Recognition of coproheme decarboxylase by a designed nanobody

The starting design was a 126-residue nanobody directed at coproheme decarboxylase from Veillonella. All structures and binding outcomes described here were computed, not measured.

Target sequence: MGKAIPTVEGWHSQHMVFSMDFSAWNCFDAEEKAEARDELKAFLAELESMHQAKEGSYAFYDVNGYKGDLLLWILAPSLEDLAKWERKFRRLTIASVLVQTYSYTSVTEVSAYVKAKLDTPEVDAKLYPTVPKDKYICFYNMTKKREGNDNWYMLPQEERGRMMREHGITGRPYLEVLSEYTTGGVGLDDWEWGVTIFSNDDIQFKKIVYDMRFEEASARYGIFSDFYVGTLIDEARFDEVFA

Starting design: QVQLQESGGGLVAAGGSLRLSCAASGNISRANILGWYRQAPGKERELVASILRSGKTYYADSVKGRFTISRDNAKNTVYLAMASLKPEDTAVYYCAALFGAVSPLVDIDDMSPVYWGQGTQVTVSS

This is the structural model for those sequences.
């Protein structure tokens, strides 16, 4: 029987997915659209200032498919900081044509056992990351099964450790081509983990997730949500995305 | 995969300065941490300085104020500027790159690989 592993937490994390009502947006005239874009740019500049000051971090991406149009991810010191950012975003003119279709509240974390084996800079990098501005993002949630003989939390810690070592080995070839950030949402949201992956080659998302399907932990215990895949909204793409 | 090569070591008088360089063959911009370690004869290897991907830096108390770590991602290189050198700084200096396997699903082991250079000797004469 397992006991809960102690954890240490870092940033609070909020993923937000929005769909744009393009009919409503296209009812704005050119001046109204320009004003709305300038407001959004000013808001994103505030997030960038926080990111550069290392007081938090963020990502803003153009999502493919029907499940959403925009993904905004904010990392900040507290839940009330996240609430302030979310209220500020929702008060923008452009937010009047956005419908939030998904959200995920979580924290960065490390186990106390992993923390004890790491130097202070390693712990800081895991708990207080500044996320990359790679071309592509992939976001999804997951949980571990809790049914009958397939109950992750009933396993001995040694068995969980063995399967997670397999997971680490599978991921090793990808360390030079993608960056992965996992946040814990237990007690904060419906899914136990949020996984956010960045890469300049979106095929790497397909490769790593496919490889992991064959790991014992994932195959036996893994339950995955929808996937959100998107492209960075950088300065060059902003006007196109919000034309 | 990633290979690291240090240079810039040598013999220097106390109070002098040196600049170590670490050239990488792979893309070190994805490393969570780049660092310099040192090992004096008969002693354990110790962390000297680290720089995170974010640019945040850490220094051992023994070198704080005298050493500066920096990185140049375009040149795929990390540097250690050493000033006010003391005989106690005599050691083999190693460059390291730490890549995060970033899943909290690993309860008891962190399988993140650490890549090491071969080391460069720094000798500070009194």
């Amino acid at each position: 029987m397992g006991k809960a592993i102690p954890t240490v937490e870092g940033w609070h994390s909020q993923h937000m997915v929005f769909s744009m009502d393009f009919s409503a947006w296209n009812c704005f005239d050119a001046e109204e659209k320009a004003e709305a874009r300038d407001e959004l740019k000013a808001f994103l500049a505030e997030l960038e200032s926080m990111h550069q000051a290392k007081e938090g971090s963020y990502a803003f991406y153009d999502v493919n498919g029907y499940k959403g149009d925009l993904l905004l991810w904010i990392l900040a010191p507290s839940l009330e900081d996240l609430a302030k950012w979310e209220r500020k975003f929702r008060r923008l003119t452009i937010a009047s044509v956005l419908v939030q279709t998904y959200s995920y509240t979580s924290v960065t974390e490390v186990s106390a056992y992993v923390k004890a084996k790491l130097d202070t800079p390693e712990v800081d990098a895991k708990l207080y990351p500044t996320v990359p501005k790679d071309k592509y993002i992939c976001f999804y949630n997951m949980t571990k099964k809790r049914e009958g003989n397939d109950n992750w939390y009933m396993l001995p810690q040694e068995e969980r450790g063995r399967m997670m070592r397999e997971h680490g080995i599978t991921g090793r070839p990808y360390l030079e081509v993608l960056s992965e950030y996992t946040t814990g949402g237990v007690g904060l949201d419906d899914w136990e983990w949020g996984v956010t992956i960045f890469s300049n080659d979106d095929i790497q998302f397909k490769k790593i997730v496919y490889d992991m399907r064959f790991e014992e932990a994932s195959a036996r215990y893994g339950i995955f949500s929808d996937f959100y895949v998107g492209t960075l909204i950088d300065e060059a793409r902003f006007d196109e995305v919000f034309a | 995969q990633v290979q690291l090569q240090e240079s810039g070591g040598g013999l220097v008088a106390a109070g002098g300065s040196l600049r170590l360089s670490c050239a990488a063959s792979g893309n070190i911009s994805r490393a969570n941490i780049l660092g310099w370690y040192r090992q004096a004869p008969g002693k354990e290897r110790e962390l000297v300085a680290s720089i995170l991907r974010s640019g945040k830096t850490y220094y051992a108390d023994s070198v704080k104020g005298r050493f500066t770590i920096s990185r140049d991602n375009a040149k795929n290189t990390v540097y250690l500027a050493m000033a006010s050198l003391k005989p106690e700084d005599t050691a083999v200096y190693y460059c390291a790159a730490l890549f995060g396997a970033v899943s909290p699903l690993v309860d008891i082991d962190d399988m993140s690989p650490v890549y090491w250079g071969q080391g460069t000797q720094v000798t500070v004469s009194s």

Numbering runs sequentially along each chain, following no antibody scheme. Binder I33, L52, K56 and Y58 gathered around the target helix bearing P121 and D124, while binder R30 paired with target D134. The long CDR3 loop reached target L175 and W193 and set its aspartates against basic side chains. Each trial modified the best design so far, called the reference.

1. The first trial replaced L with I at position 52 in CDR2, along with D to N at 107 and I to Y at 108 in CDR3. On the target, the leucine had touched P121, D124 and A125, the aspartate had paired with R160, and the isoleucine had met Q157 and G161. The replacements kept predicted affinity at the reference baseline and were dropped. Of those contacts only P121 survived, but new packing by binder P104 and L105 may have compensated.

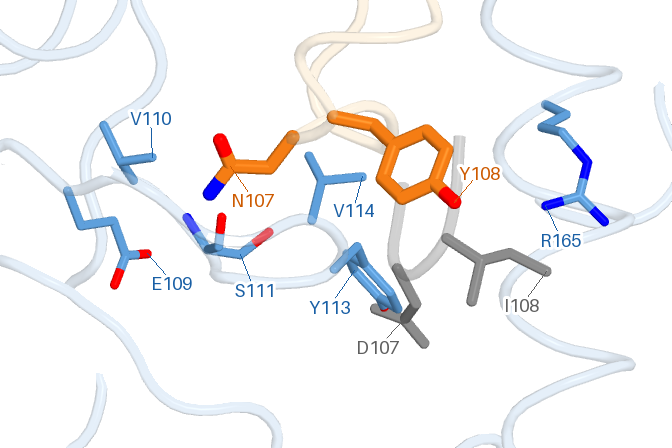
Replacements at 107 and 108 (old side chains gray, new orange) with target S111, Y113 and V114 (blue), the old binder overlaid on the new pose. Throughout, dashed lines are the polar contacts of just the one model drawn; the description keeps to bonds found in a majority of the models.

2. CDR3 received G to F at position 100, M to N at 111 and S to G at 112. Only the methionine had packed appreciably, against target R165 and I169. With these in place, predicted binding was stronger, and the variant became the reference. F100 lay against target A125 and K126, and binder V102 formed backbone hydrogen bonds with target strand residues E180 and T182. These gains plausibly outweighed the lost methionine packing, although no replacement was tested alone.

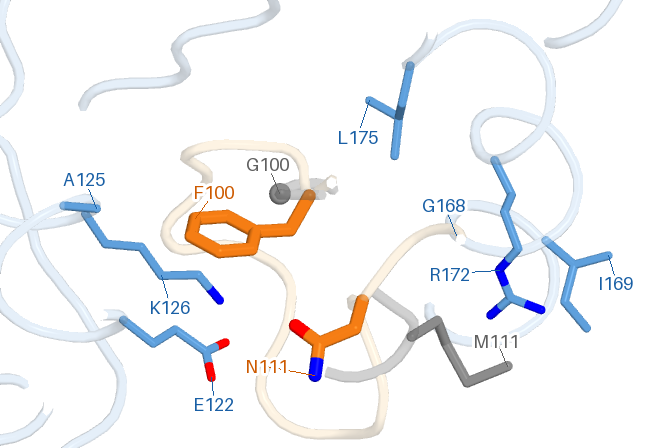
G to F at 100 and M to N at 111, with target A125, K126, I169 and R172.

3. CDR2 received S to G at position 50, K to Y at 56 and Y to D at 58. The serine and tyrosine had rested on target P121, and the lysine and tyrosine had bonded to target D124. Of the two designs, the better predicted binder was the reference, by a wide margin. Both bonds vanished, G50 had no stable partner, and Y56 met target K54. Placing a carboxylate near target D124 probably compounded the losses.

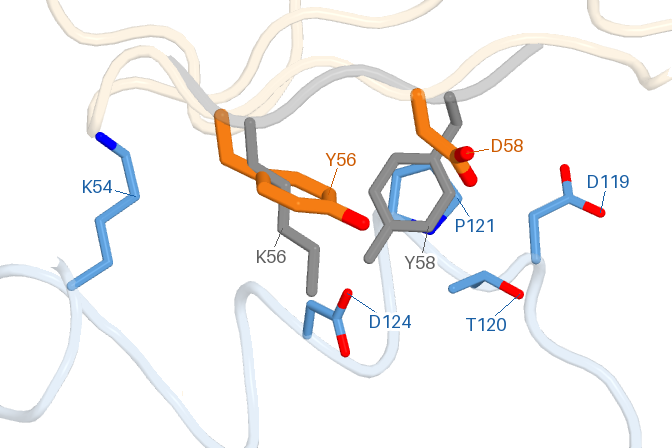
K to Y at 56 and Y to D at 58, with target K54, P121 and D124.

4. F to K at position 100 replaced the ring lying on target A125 and K126. Against the reference, it lowered predicted affinity. The lysine only grazed target K126 and L175, the pose shifted, and binder V102 lost its backbone bond to target E180. A flexible cation was probably a poor substitute for a nonpolar face beside a target lysine.

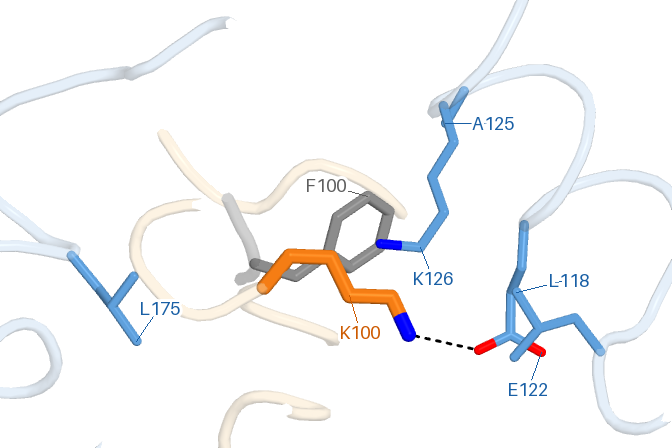
F to K at 100, with target A125, K126 and L175.

5. V to Q at position 102 altered the CDR3 residue that touched target K126 and Y181 and paired with the strand backbone. With glutamine in place, modelled binding was about the same, and the reference stood. Q102 kept only its contact with target Y181. New packing elsewhere, including binder P104 on target W193, may have offset the missing bonds.

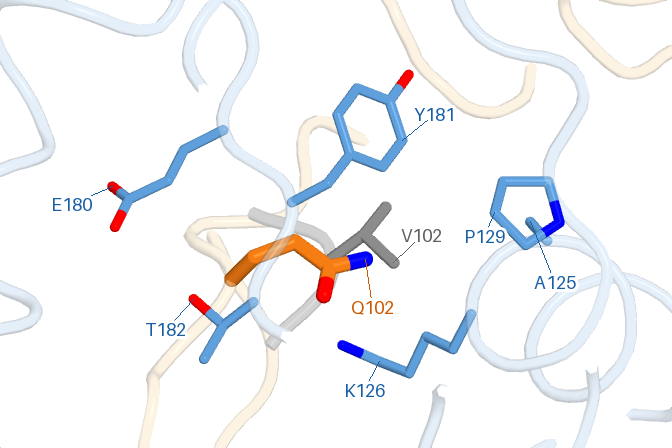
V to Q at 102, with target K126, E180, Y181 and T182.

6. L to V at position 105 shortened a CDR3 side chain resting on target W193. Neither design was predicted to bind better, so leucine stayed. The valine met target I5, T7, E109 and S111, while binder P104 took over the tryptophan contact, apparently an even exchange.

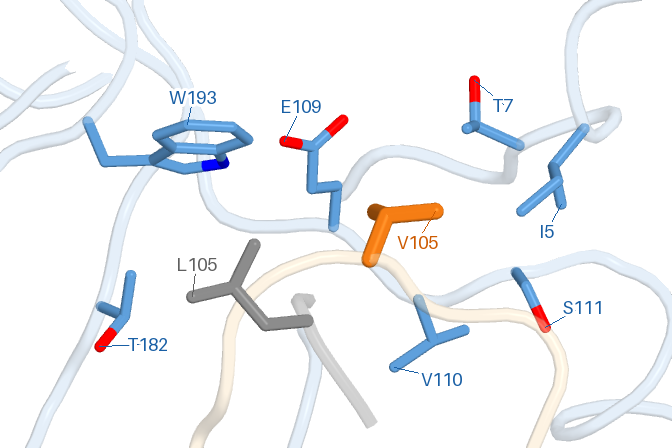
L to V at 105, with target I5, T7, E109 and W193.

7. A to G at position 101, D to G at 109 and N to D at 111 changed CDR3 residues that had only brushed the target. Predicted affinity remained at baseline, and none was retained. The glycines found no steady partners, and D111 skimmed target V114 and L118, suggesting that these side chains contributed little at this stage.

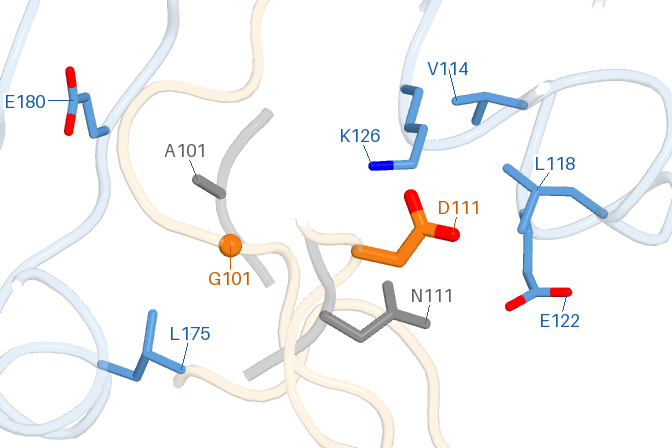
A to G at 101 and N to D at 111, with target V114, L118 and K126.

8. R to L at position 53 removed a CDR2 arginine that touched target P132 and hydrogen-bonded to target S179. With leucine there, predicted binding was stronger, and this design became the reference. L53 made only glancing contact with target T130 and Y181, so the contacts did not explain the gain. Possibly the arginine had cost more to desolvate than its bond repaid.

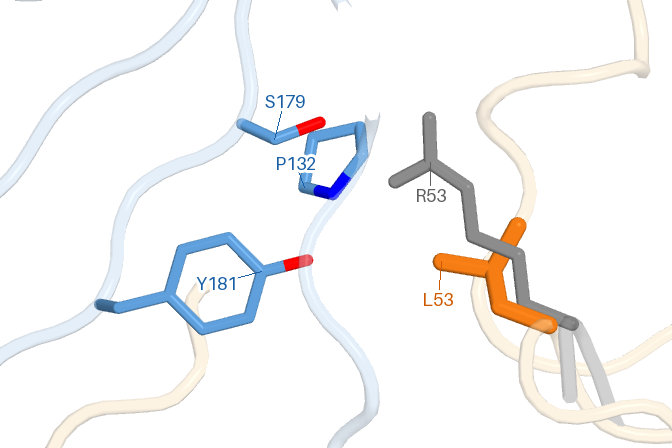
R to L at 53, with target P132, S179 and Y181.

9. F to Q at position 100 exchanged the ring on target A125 and K126 for a neutral amide. Of the two, the reference was the better predicted binder. Q100 scarcely reached the target, the pose moved, and binder A101 lost its backbone bond to target K126. Since lysine had also fared worse, lost ring packing was a likelier common cause than charge.

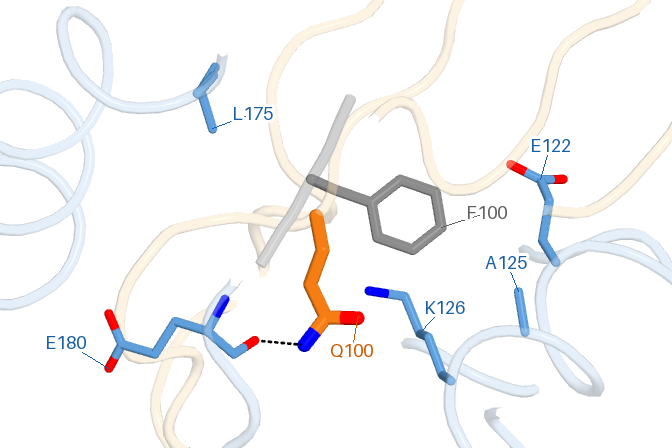
F to Q at 100, with target A125, K126 and E180.

10. This trial combined K to Q at position 56 with F to L at 99 and V to S at 106 in CDR3. The old residues had engaged target K54 and D124, L175 and E176, and G168, respectively. Relative to the reference, the combination lowered predicted affinity. L99 kept its partners, but Q56 lacked the salt bridge to target D124, and S106 left target G168. Any of the replacements could have been responsible.

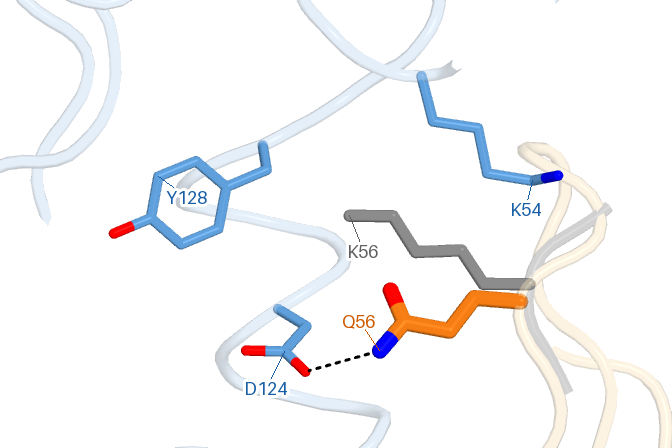
K to Q at 56, with target K54, D124 and Y128.

11. L to Y at position 98 enlarged a CDR3 residue lightly touching target E122. With tyrosine in place, computed binding was about the same, and leucine was kept. The ring made equally light contact, so its bulk apparently added little. Binder D110 lost its salt bridge to target R165 without evident cost.

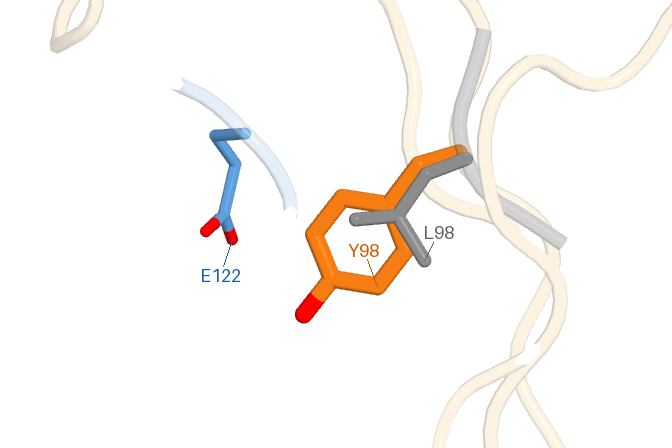
L to Y at 98, with target E122.

12. Y to K at position 58 replaced the ring that covered target T120, P121 and D124 and hydrogen-bonded to the aspartate. The better predicted binder of the pair was the reference. K58 still touched target P121 and bonded to the backbone of target D119, but missed target D124 despite their opposite charges. The site seemed to favor tyrosine's flat surface and positioned hydroxyl.

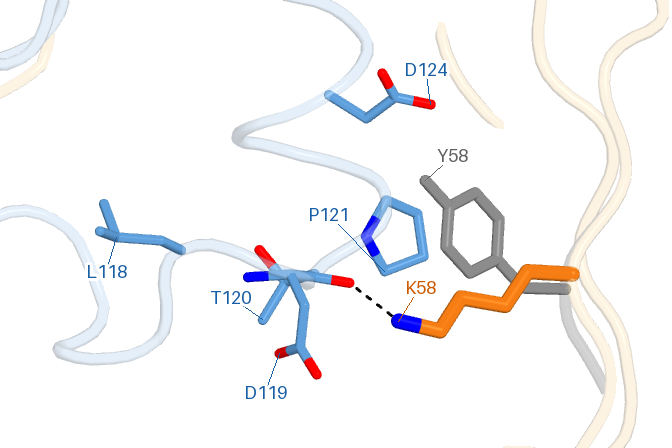
Y to K at 58, with target D119, T120, P121 and D124.

13. CDR3 received A to L at position 101, P to D at 104 and Y to L at 115. On the target, the alanine backbone had bonded to K126, the proline had rested on E109, T182 and W193, and the tyrosine had bonded to E176. Together they lowered predicted affinity below the reference. The pose shifted, L101 met target G168, and L115 lost contact. A new salt bridge from D104 to target K126 apparently could not repay the disruption.

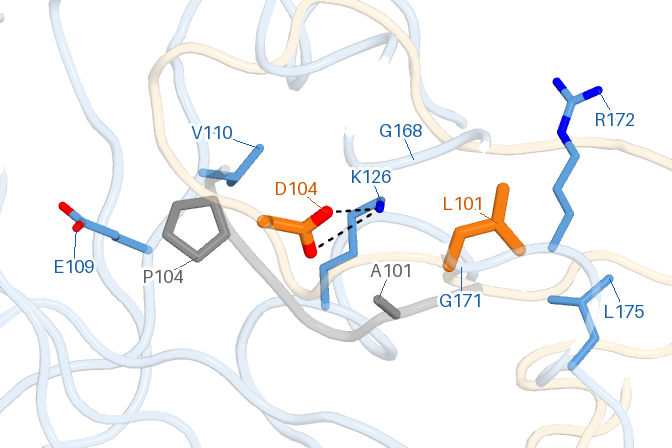
A to L at 101 and P to D at 104, with target E109, K126 and G168.

14. The replacements were Y to N at position 58, L to Y at 105 and D to F at 110. On the target, the tyrosine had bonded to D124, the leucine had touched M164 and W193, and the aspartate had engaged R165 and R172. With these in place, predicted binding was weaker than for the reference. Y105 preserved the leucine's contacts, whereas N58 touched only target P121 and F110 only target G168. The lost polar bonds were a plausible cause, though the effects could not be separated.

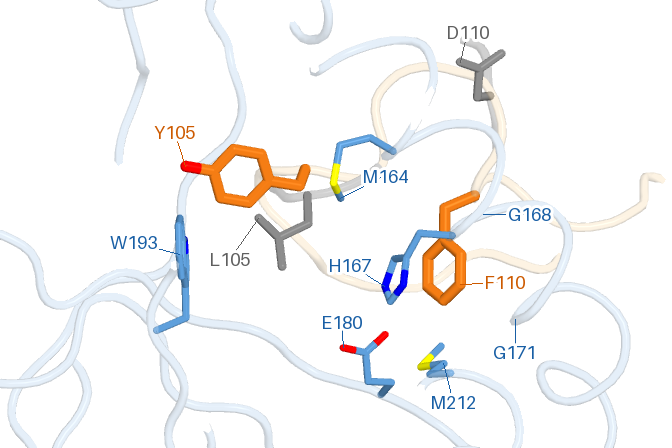
L to Y at 105 and D to F at 110, with target M164, G168 and W193.

15. P to K at position 113 replaced a CDR3 proline that had just reached target R172 and L175. Of the two, the variant was the better predicted binder and became the reference. K113 lay along target R172 and formed a salt bridge with target E176, while binder N111 bonded to the backbone of target G168. The charge pair probably helped, as may have releasing the proline's backbone constraint.

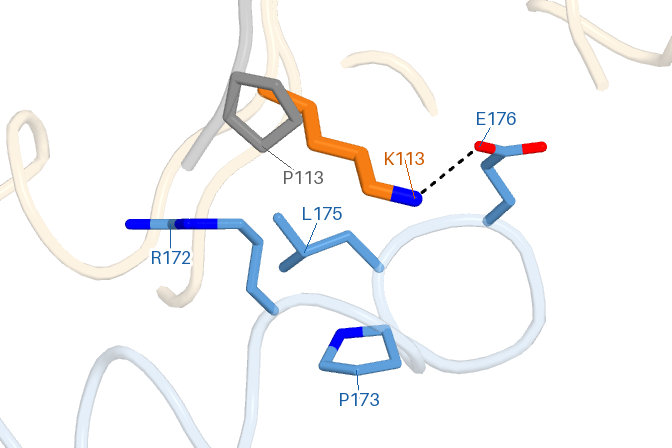
P to K at 113, with target R172, L175 and E176.

16. D to E at position 107 lengthened the acid paired with target K117. This left predicted affinity at baseline, and aspartate was retained. E107 lost the salt bridge and merely brushed target S111 and Y113, suggesting that the pair had been worth little.

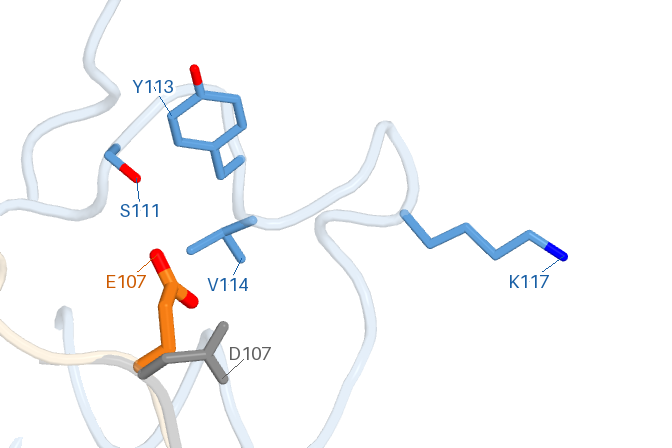
D to E at 107, with target S111, Y113 and K117.

17. F to I at position 99 replaced the ring resting on target L175. With isoleucine there, predicted binding was weaker than for the reference. I99 kept that contact, although binder Y58 lost its packing against target D124. The local contacts did not explain the result, but a branched side chain may have seated the loop differently.

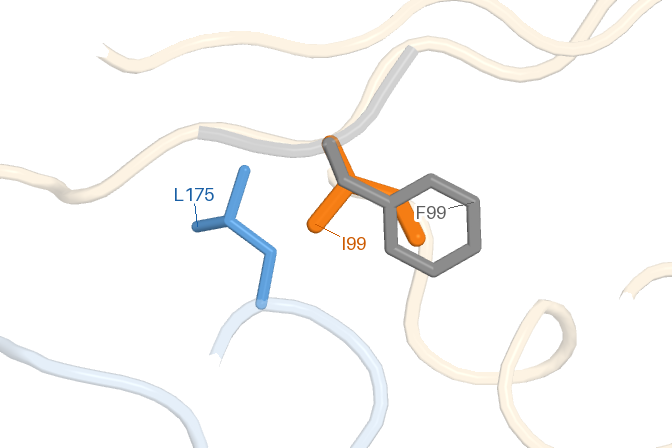
F to I at 99, with target L175.

The best design was that of trial 15, with far stronger predicted binding than the start. It carried R to L at position 53, G to F at 100, M to N at 111, S to G at 112 and P to K at 113.

Final design: QVQLQESGGGLVAAGGSLRLSCAASGNISRANILGWYRQAPGKERELVASILLSGKTYYADSVKGRFTISRDNAKNTVYLAMASLKPEDTAVYYCAALFFAVSPLVDIDDNGKVYWGQGTQVTVSS

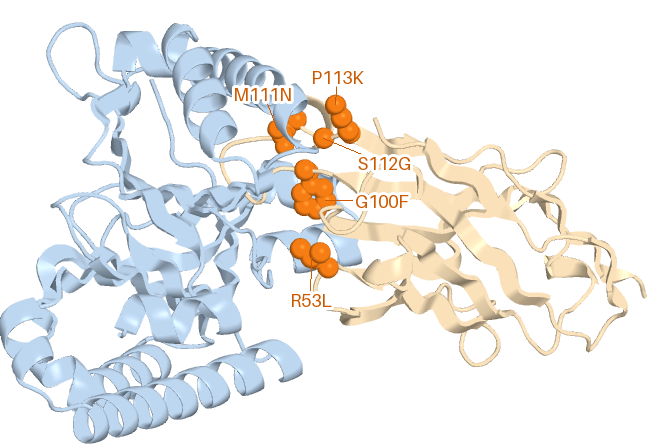
The final complex, target pale blue and binder pale orange, with side chains differing from the start as orange spheres.

The predictions favored aromatic binder residues against the target's helices: Y58 on target P121 and D124, F100 on target A125 and K126, and F99 on target L175. They also favored leucine over arginine at binder position 53, and lysine at 113 to meet target E176. Support for binder K56, P104 and Y115 came only from combined replacements, and binder R30, though well connected, was never varied. Binder positions 98, 102, 105 and 107 tolerated the single replacements tried. The changes to avoid were exchanging the rings at 58 and 100 for polar side chains, putting isoleucine at 99, and leaving target D124 without its bonding partners.